The target was an SRPBCC domain-containing protein from Armatimonadota, possibly a single domain of it.

Target sequence: MKTILIKGALLVLANVGMSSDATTPIVASAVVSGPVAEVWKAYTTCEGLNSWMVAASAVDLRVGGYIRTSYTKGSDCTGPDVIENRILSFDPERMVSMQTVRTPERFPFKEAIKKTWVNIYFEPMGQTKTKVTCRMMGFDSTPDSVQLRKFFEQGNQLELDKLVEYFSKK

Starting minibinder sequence: SKKKFDKFWDDIEKIIAKYNKDIQKEKDKAIEKYAEKFKKGIELTEEEMEEARKIKRRLDKKFERDQRNAHKELFAPDDD

Predicted complex (target, then binder):
């Protein structure tokens, strides 16, 4: 009886979405009202990140460098509540790739996030607009990774929405 | 502030836990609701599958709304 019920419930729940697409990349995108050079600086400089995304940041823009962010105003970006991304690769004004190597203490999925990486693409749309695409990879079927993917699927788009709003007011 | 960021992560953890609990609750309901069909080897109809998809969409929209609200509180200016 329980084995038959479990099979039927698995068919229903395949459509309720417990595990479909657990390992595929997630993609967020937006069109930003700014030239590609300005949008690139907004993501890759301390001054840029502090203007729209975070309270404090530190950037070492090189392969093997870092982007460190903190939501604590005045932070020197060395404390335990820092988010640190290692820069894996970049092509100026076209793409930056990074991987989270340090998370805040309260972050719930520390091991799963370290297996992921993100590519941010910048595509000029004439001289006044830029299409930004955030593509995040490295998810697996473990429960922690599935929950992490659910969180970032919405979170990455919310971040891009803030960037769009920031440039709409410049 | 550190307080707002700690609250944000606490809220995210609760939102995820609630979503997972609600999904499991709907799984348990489906097991009970369709028990007789499963005993007889009868597949669910397209209407029954669509009902399950509607429930999933509702839970997903609630998760999206709750996450958006937590994000909004994080960036609200009144604590900065």
């Amino acid at each position: 009886m329980k084995t038959i019920l479990i099979k039927g419930a698995l068919l229903v729940l395949a459509n309720v979405g417990m595990s479909s697409d657990a390992t595929t990349p997630i993609v967020a995108s937006a069109v930003v009202s700014g030239p590609v050079a300005e949008v690139w600086k907004a993501y890759t400089t301390c001054e840029g990140l502090n203007s729209w995304m975070v309270a404090a940041s530190a950037v070492d823009l090189r392969v093997g460098g870092y982007i460190r962010t903190s939501y604590t105003k005045g932070s020197d970006c060395t404390g335990p509540d820092v988010i640190e991304n290692r820069i894996l690769s970049f092509d100026p004004e076209r793409m930056v790739s990074m991987q989270t190597v340090r998370t805040p203490e309260r972050f719930p999925f520390k091991e799963a996030i370290k297996k992921t990486w993100v590519n941010i693409y910048f595509e000029p749309m004439g001289q006044t607009k830029t299409k930004v695409t955030c593509r995040m990879m490295g998810f697996d079927s473990t429960p922690d990774s599935v929950q992490l993917r659910k969180f970032f699927e919405q979170g990455n788009q919310l971040e891009l929405d803030k960037l769009v709003e920031y440039f709409s007011k410049k | 502030s550190k307080k707002k960021f700690d609250k944000f992560w606490d809220d995210i953890e609760k939102i995820i836990a609630k979503y997972n609990k609600d999904i499991q609750k709907e799984k348990d309901k489906a097991i009970e609701k369709y028990a007789e069909k499963f005993k007889k080897g009868i597949e669910l109809t397209e209407e029954e599958m669509e009902e399950a998809r509607k429930i999933k969409r509702r839970l997903d929209k609630k998760f999206e709304r709750d996450q958006r609200n937590a994000h909004k509180e994080l960036f609200a200016p009144d604590d900065d």

All structures, and all gains, losses and neutral effects described here, were computed rather than measured.

The first step, H71F+F75S, replaced a binder histidine resting on target L158 and a phenylalanine lying against target Y71 and K162. The pair was expected to strengthen the complex and was kept. F71 reached target F151 as well as L158, while S75 only grazed K162. Better nonpolar contact at position 71 may have outweighed the loss of the ring at 75.

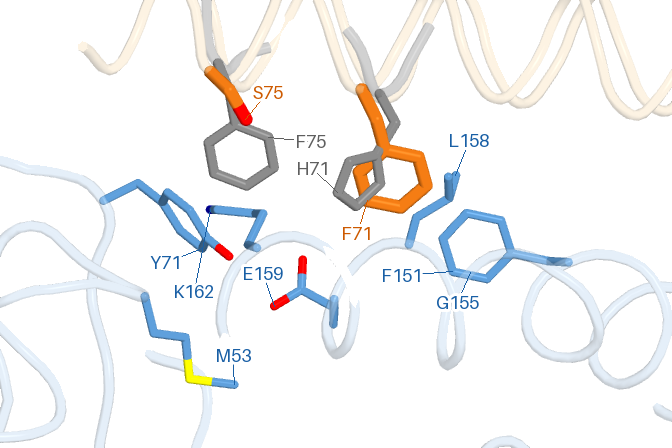
H71F+F75S near target Y71, F151, L158 and K162, with old side chains in gray, new ones in orange and target residues in blue. Each close-up shows one of several predicted models, with close polar atoms joined by dashes; some don't hold up in repeat predictions, and the text doesn't count them.

R68S+S75V changed an arginine lying on target L158 and the serine beside K162. Predicted affinity seemed intact, and the pair was not adopted. S68 still touched L158, and V75 met target Y71. Either both changes mattered little or their effects cancelled.

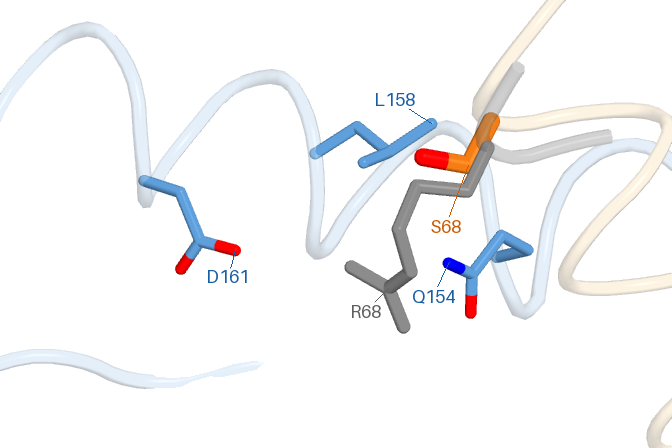
R68S with target Q154, L158 and D161.

D10N+K56I replaced an aspartate salt-bridged to target R106 and a lysine against target G17. Relative to the best design so far, the pair was predicted to disfavor complex formation. N10 hydrogen-bonded to R106, and I56 touched target V16. Trading a charge pair for a neutral bond was a plausible cost, although neither change was tested alone.

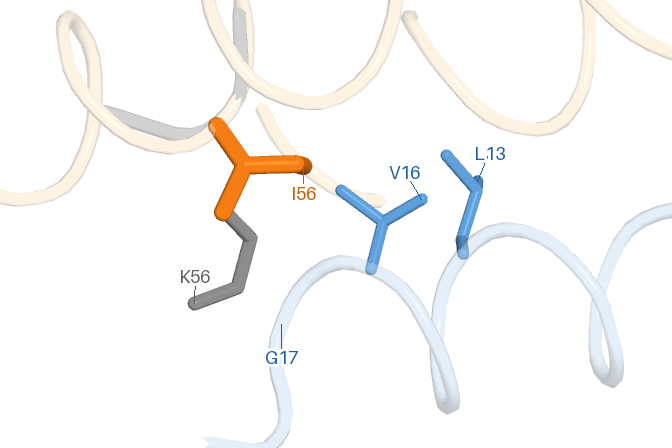
K56I with target L13, V16 and G17, the old binder superimposed on the new pose.

I31L altered a residue that only brushed target L13. It was expected to weaken the complex greatly. The variant could not be placed on the target with confidence, and the slight original contact did not explain so large an effect.

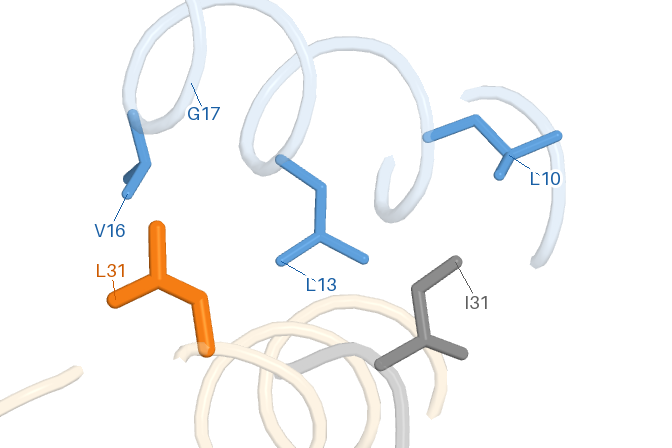
I31L with target L10, L13, V16 and G17, the variant superimposed on the earlier pose.

F63L replaced a ring lying against target K150 and seemed to diminish predicted affinity. L63 still touched K150, but the hydrogen bonds from binder E64 to target Q154 and from binder Q67 to the backbone of target F151 disappeared. The ring may have helped seat this part of the binder's second helix.

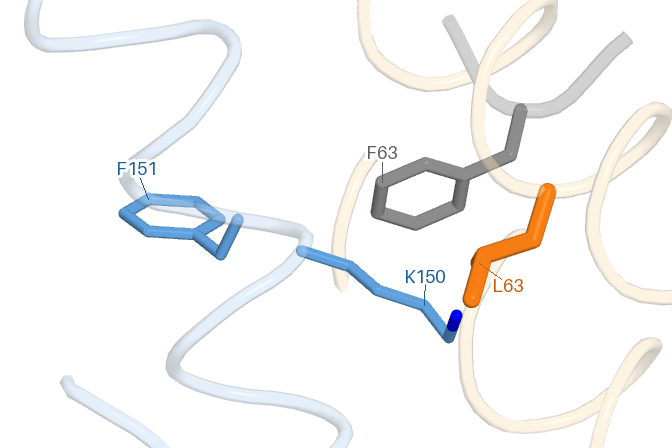
F63L with target K150 and F151.

D10Q+I31M changed the salt-bridge partner of target R106 and the isoleucine near target L13. Compared with the best design so far, the modelled complex was less favorable. M31 gained contact with target L5 and A9, but Q10 hardly reached R106. As with D10N, removing the negative charge may have contributed.

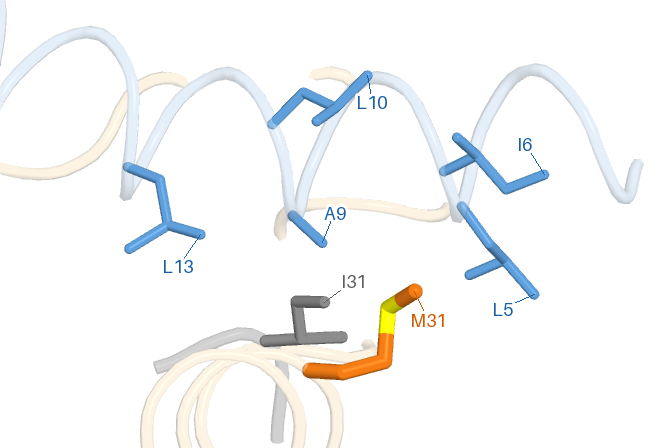
I31M with target L5, I6, A9, L10 and L13.

Y19W+D60G changed two neighbors of target K150, a tyrosine resting on it and an aspartate salt-bridged to it. The pair was expected to weaken the complex severely, and no reliable binding pose emerged. The bulkier ring, the lost charge or a helix-destabilizing glycine could each have been responsible.

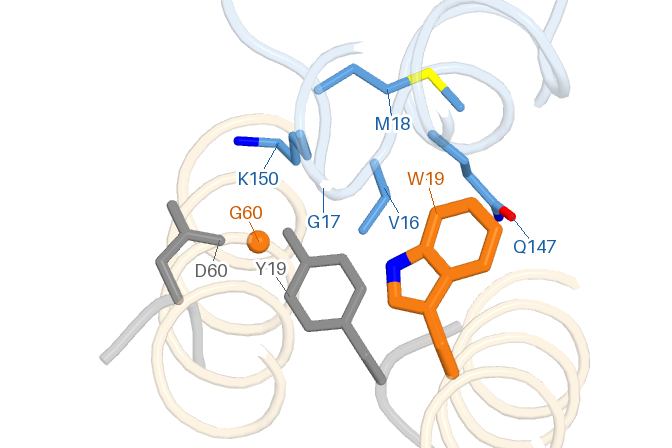
Y19W+D60G with target V16, G17, M18, Q147 and K150.

E64A+F71I replaced a glutamate that touched and hydrogen-bonded to target Q154 and the ring on target F151 and L158. Predicted affinity appeared to fall. A64 touched Q154 without the bond, while I71 lost F151 and scarcely met L158. The shorter, branched isoleucine probably covered this nonpolar patch poorly, though E64A may have shared the cost.

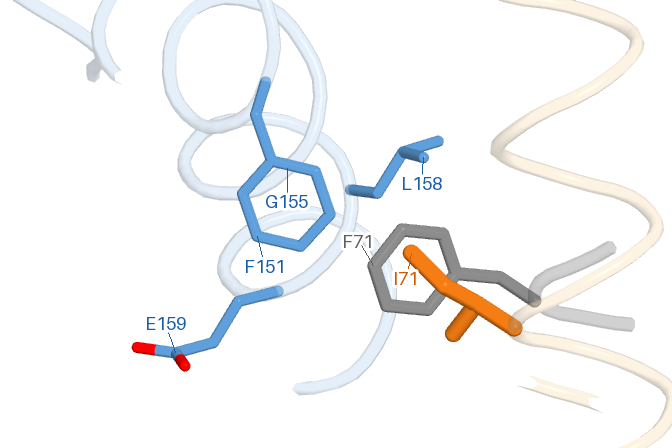
F71I with target F151, G155, L158 and E159.

S75F returned the original residue to a position where serine barely reached target K162. Relative to the best design so far, it was predicted to favor complex formation strongly, and it was kept. F75 lay against target Y71, L158, E159 and K162, probably filling space that serine left empty. The design now differed from the start only by H71F, which identified that change as the useful part of the first step.

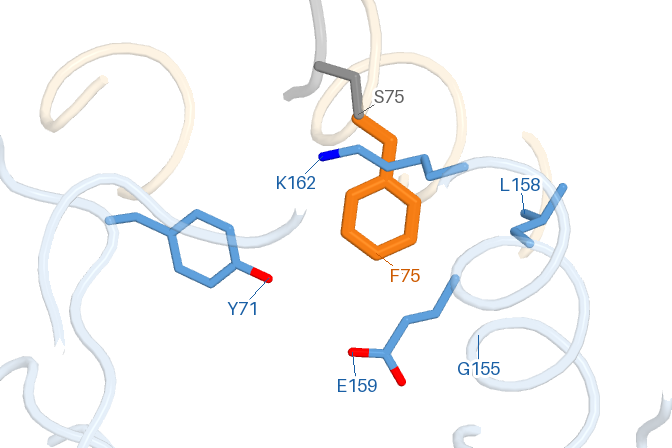
S75F with target Y71, G155, L158, E159 and K162.

K27I replaced a lysine lying across target L10 and L13. It was expected to leave the complex essentially unchanged and was not adopted. I27 held the same contacts, while binder I31 reached target I6 and binder F38 reached V12. The lysine's aliphatic stem may already have served this nonpolar surface adequately.

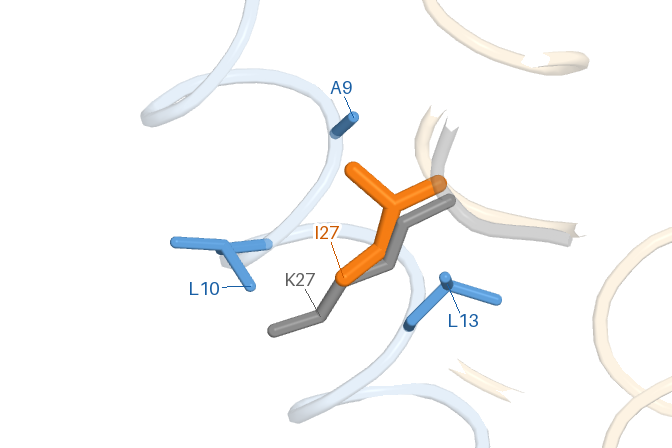
K27I with target A9, L10 and L13.

D6Y changed an aspartate that lay close to the like-charged target D81 and made a backbone hydrogen bond with target R106. It seemed to diminish predicted affinity sharply. Y6 barely contacted R106, the bond was gone, and binder Q67 lost target Q154. Any relief of repulsion was apparently outweighed, perhaps because the large ring fitted poorly beside this loop.

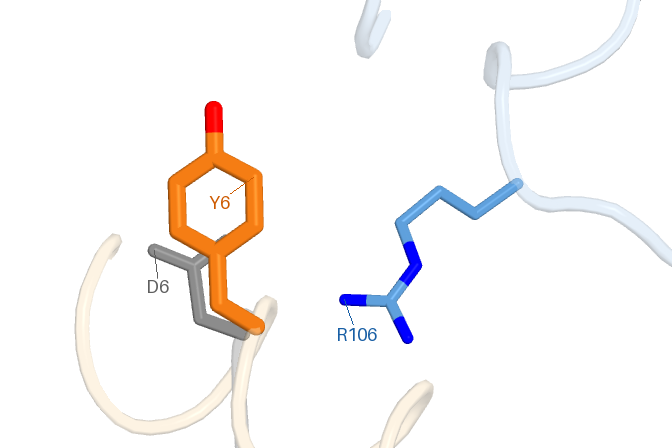
D6Y with target R106.

F63N replaced the ring that now rested on both target Q147 and K150. Against the best design so far, it was predicted to disfavor the complex. N63 only skimmed K150, and binder Y19 lost Q147. Together with F63L, this suggested a need for a broad side chain against the stems of these polar residues.

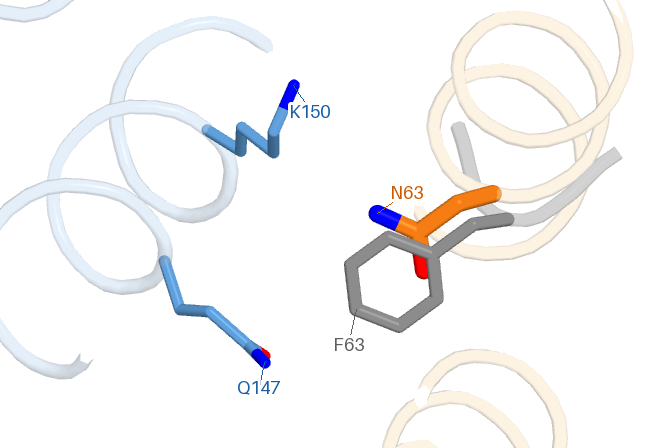
F63N with target Q147 and K150.

F5Y+F75Y added hydroxyls to two rings, F5 on target Y71, D81 and P104, and F75 on target Y71, L158, E159 and K162. The pair was expected to weaken the complex. Binder Y5 retained only target Y71, and binder Y75 only L158 and K162. One or both sites may have had little room for an added polar group.

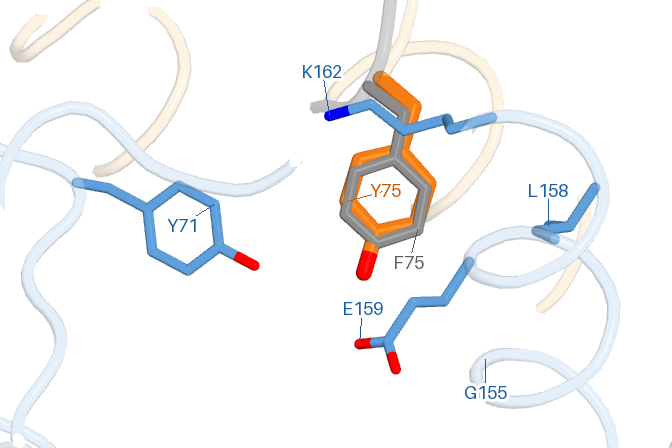
F75Y with target Y71, G155, L158, E159 and K162.

N20S+Q67M replaced an asparagine hydrogen-bonded to target Q147 and a glutamine lying on target F151 and Q154. The pair seemed to leave predicted affinity intact and was not adopted. M67 kept the glutamine's contacts, S20 made no stable contact, and the salt bridge from binder D60 to target K150 was lost. A more hydrophobic residue at 67 may have offset these losses.

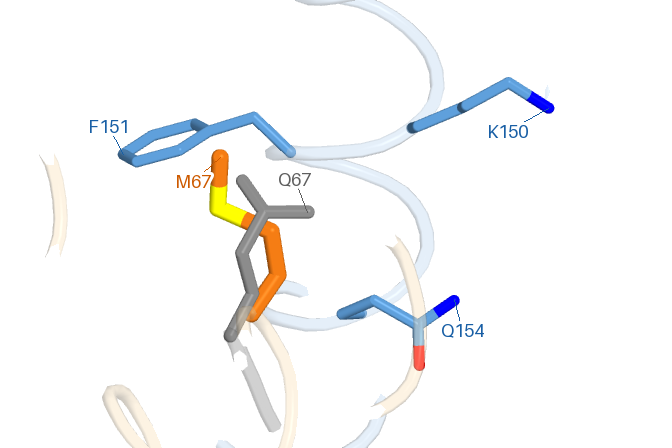
Q67M with target K150, F151 and Q154.

K27I+Q67L changed the lysine on target L10 and L13 and the glutamine on target F151 and Q154. Relative to the best design so far, the pair was predicted to favor complex formation, and both changes were kept. I27 retained its partners, and L67 added target K150 to F151 and Q154. Because K27I alone had been neutral, the gain probably came from Q67L, which put a nonpolar side chain against the F151 ring.

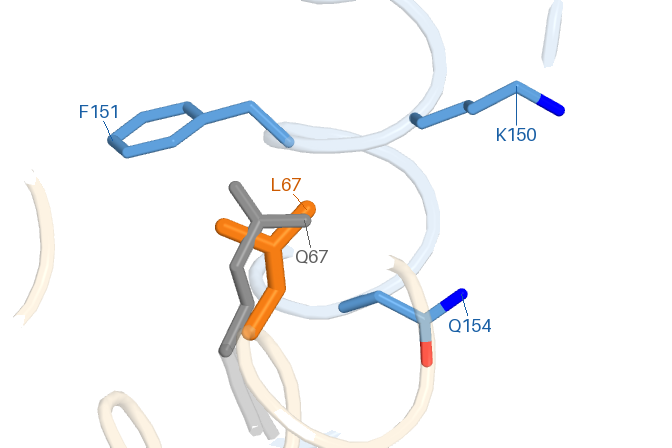
Q67L with target K150, F151 and Q154.

M49F+F63N replaced a methionine on target V12 and the ring on target Q147 and K150. The pair was expected to weaken the complex. F49 touched target N15 as well as V12, but N63 again barely met K150. F63N had been unfavorable alone and probably contributed here, leaving the effect of M49F uncertain.

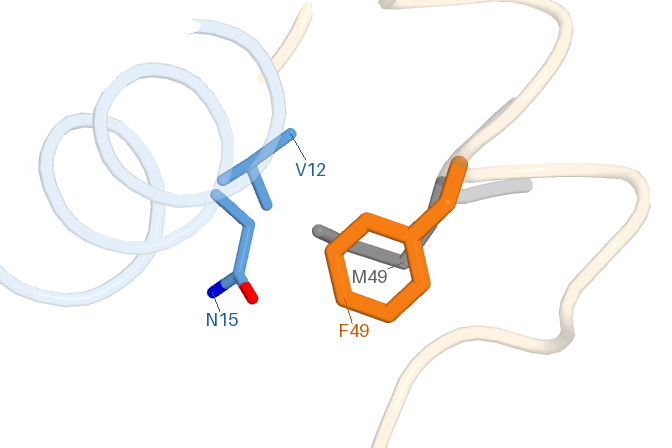
M49F with target V12 and N15.

D60L+R68L replaced the aspartate salt-bridged to target K150 and the arginine along target Q154 and L158. Modelled affinity appeared to decline. L68 preserved the arginine's contacts, whereas L60 only brushed target M18 and V146. The lost salt bridge was a plausible cause, although the changes were not separated.

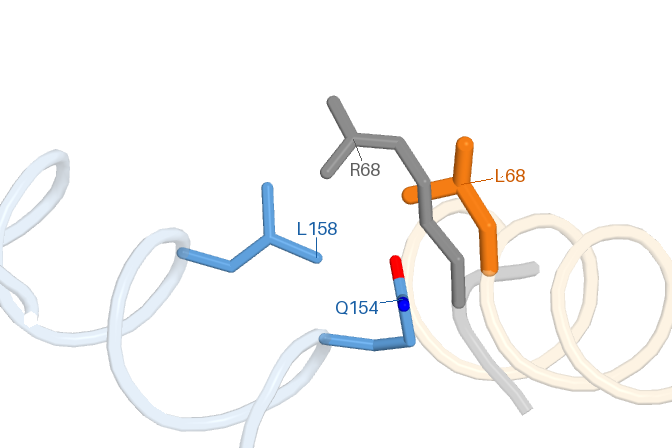
R68L with target Q154 and L158.

D6L changed the aspartate that made a backbone hydrogen bond with target R106. Compared with the best design so far, predicted complex formation was unaffected, and the change was not adopted. L6 preserved the bond, and binder A35 gained contact with target L5. The charge at position 6 thus seemed dispensable, suggesting that tyrosine's earlier penalty arose from its size or shape.

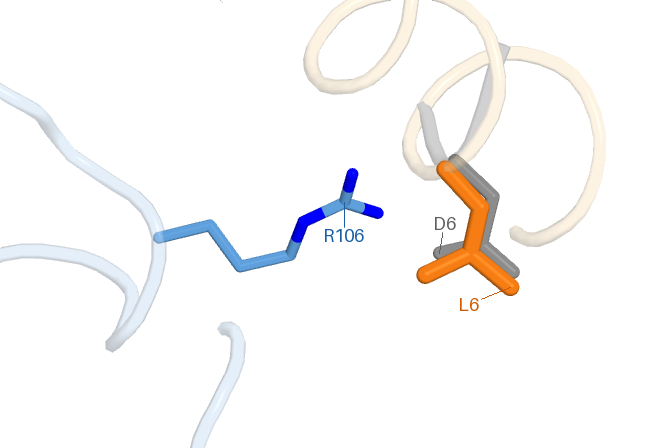
D6L with target R106.

The best design overall carried K27I+Q67L+H71F. It was predicted to bind far better than the start, with a confidently modelled interface.

Final sequence: SKKKFDKFWDDIEKIIAKYNKDIQKEIDKAIEKYAEKFKKGIELTEEEMEEARKIKRRLDKKFERDLRNAFKELFAPDDD

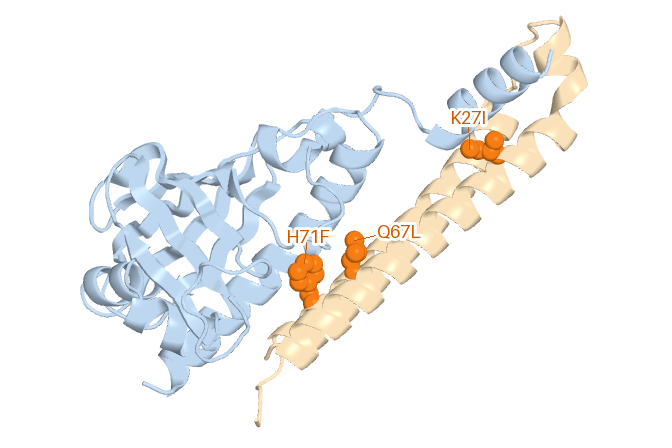
The final complex, with the target in pale blue, the binder in pale orange and side chains that differ from the start as orange spheres.

The predictions favored nonpolar coverage of the target helix running from Q147 to K162. The binder's second helix supplied it with phenylalanine at 63 against Q147 and K150, leucine at 67 and phenylalanine at 71 around F151, and phenylalanine at 75 against L158, E159 and K162. On the first helix, binder F8, W9 and I12 also met target F151, while F5 and W9 lay against the target loops. Binder I27, I31 and F38 covered the target's hydrophobic N-terminal helix, although isoleucine at 27 gave no predicted gain alone.

The predictions also favored keeping binder D10 and D60 opposite target R106 and K150, and phenylalanine over tyrosine at 5 and 75, though this evidence came only from paired changes. They argued against smaller residues at 63, serine at 75, tyrosine at 6, leucine at 31, and tryptophan at 19 combined with glycine at 60.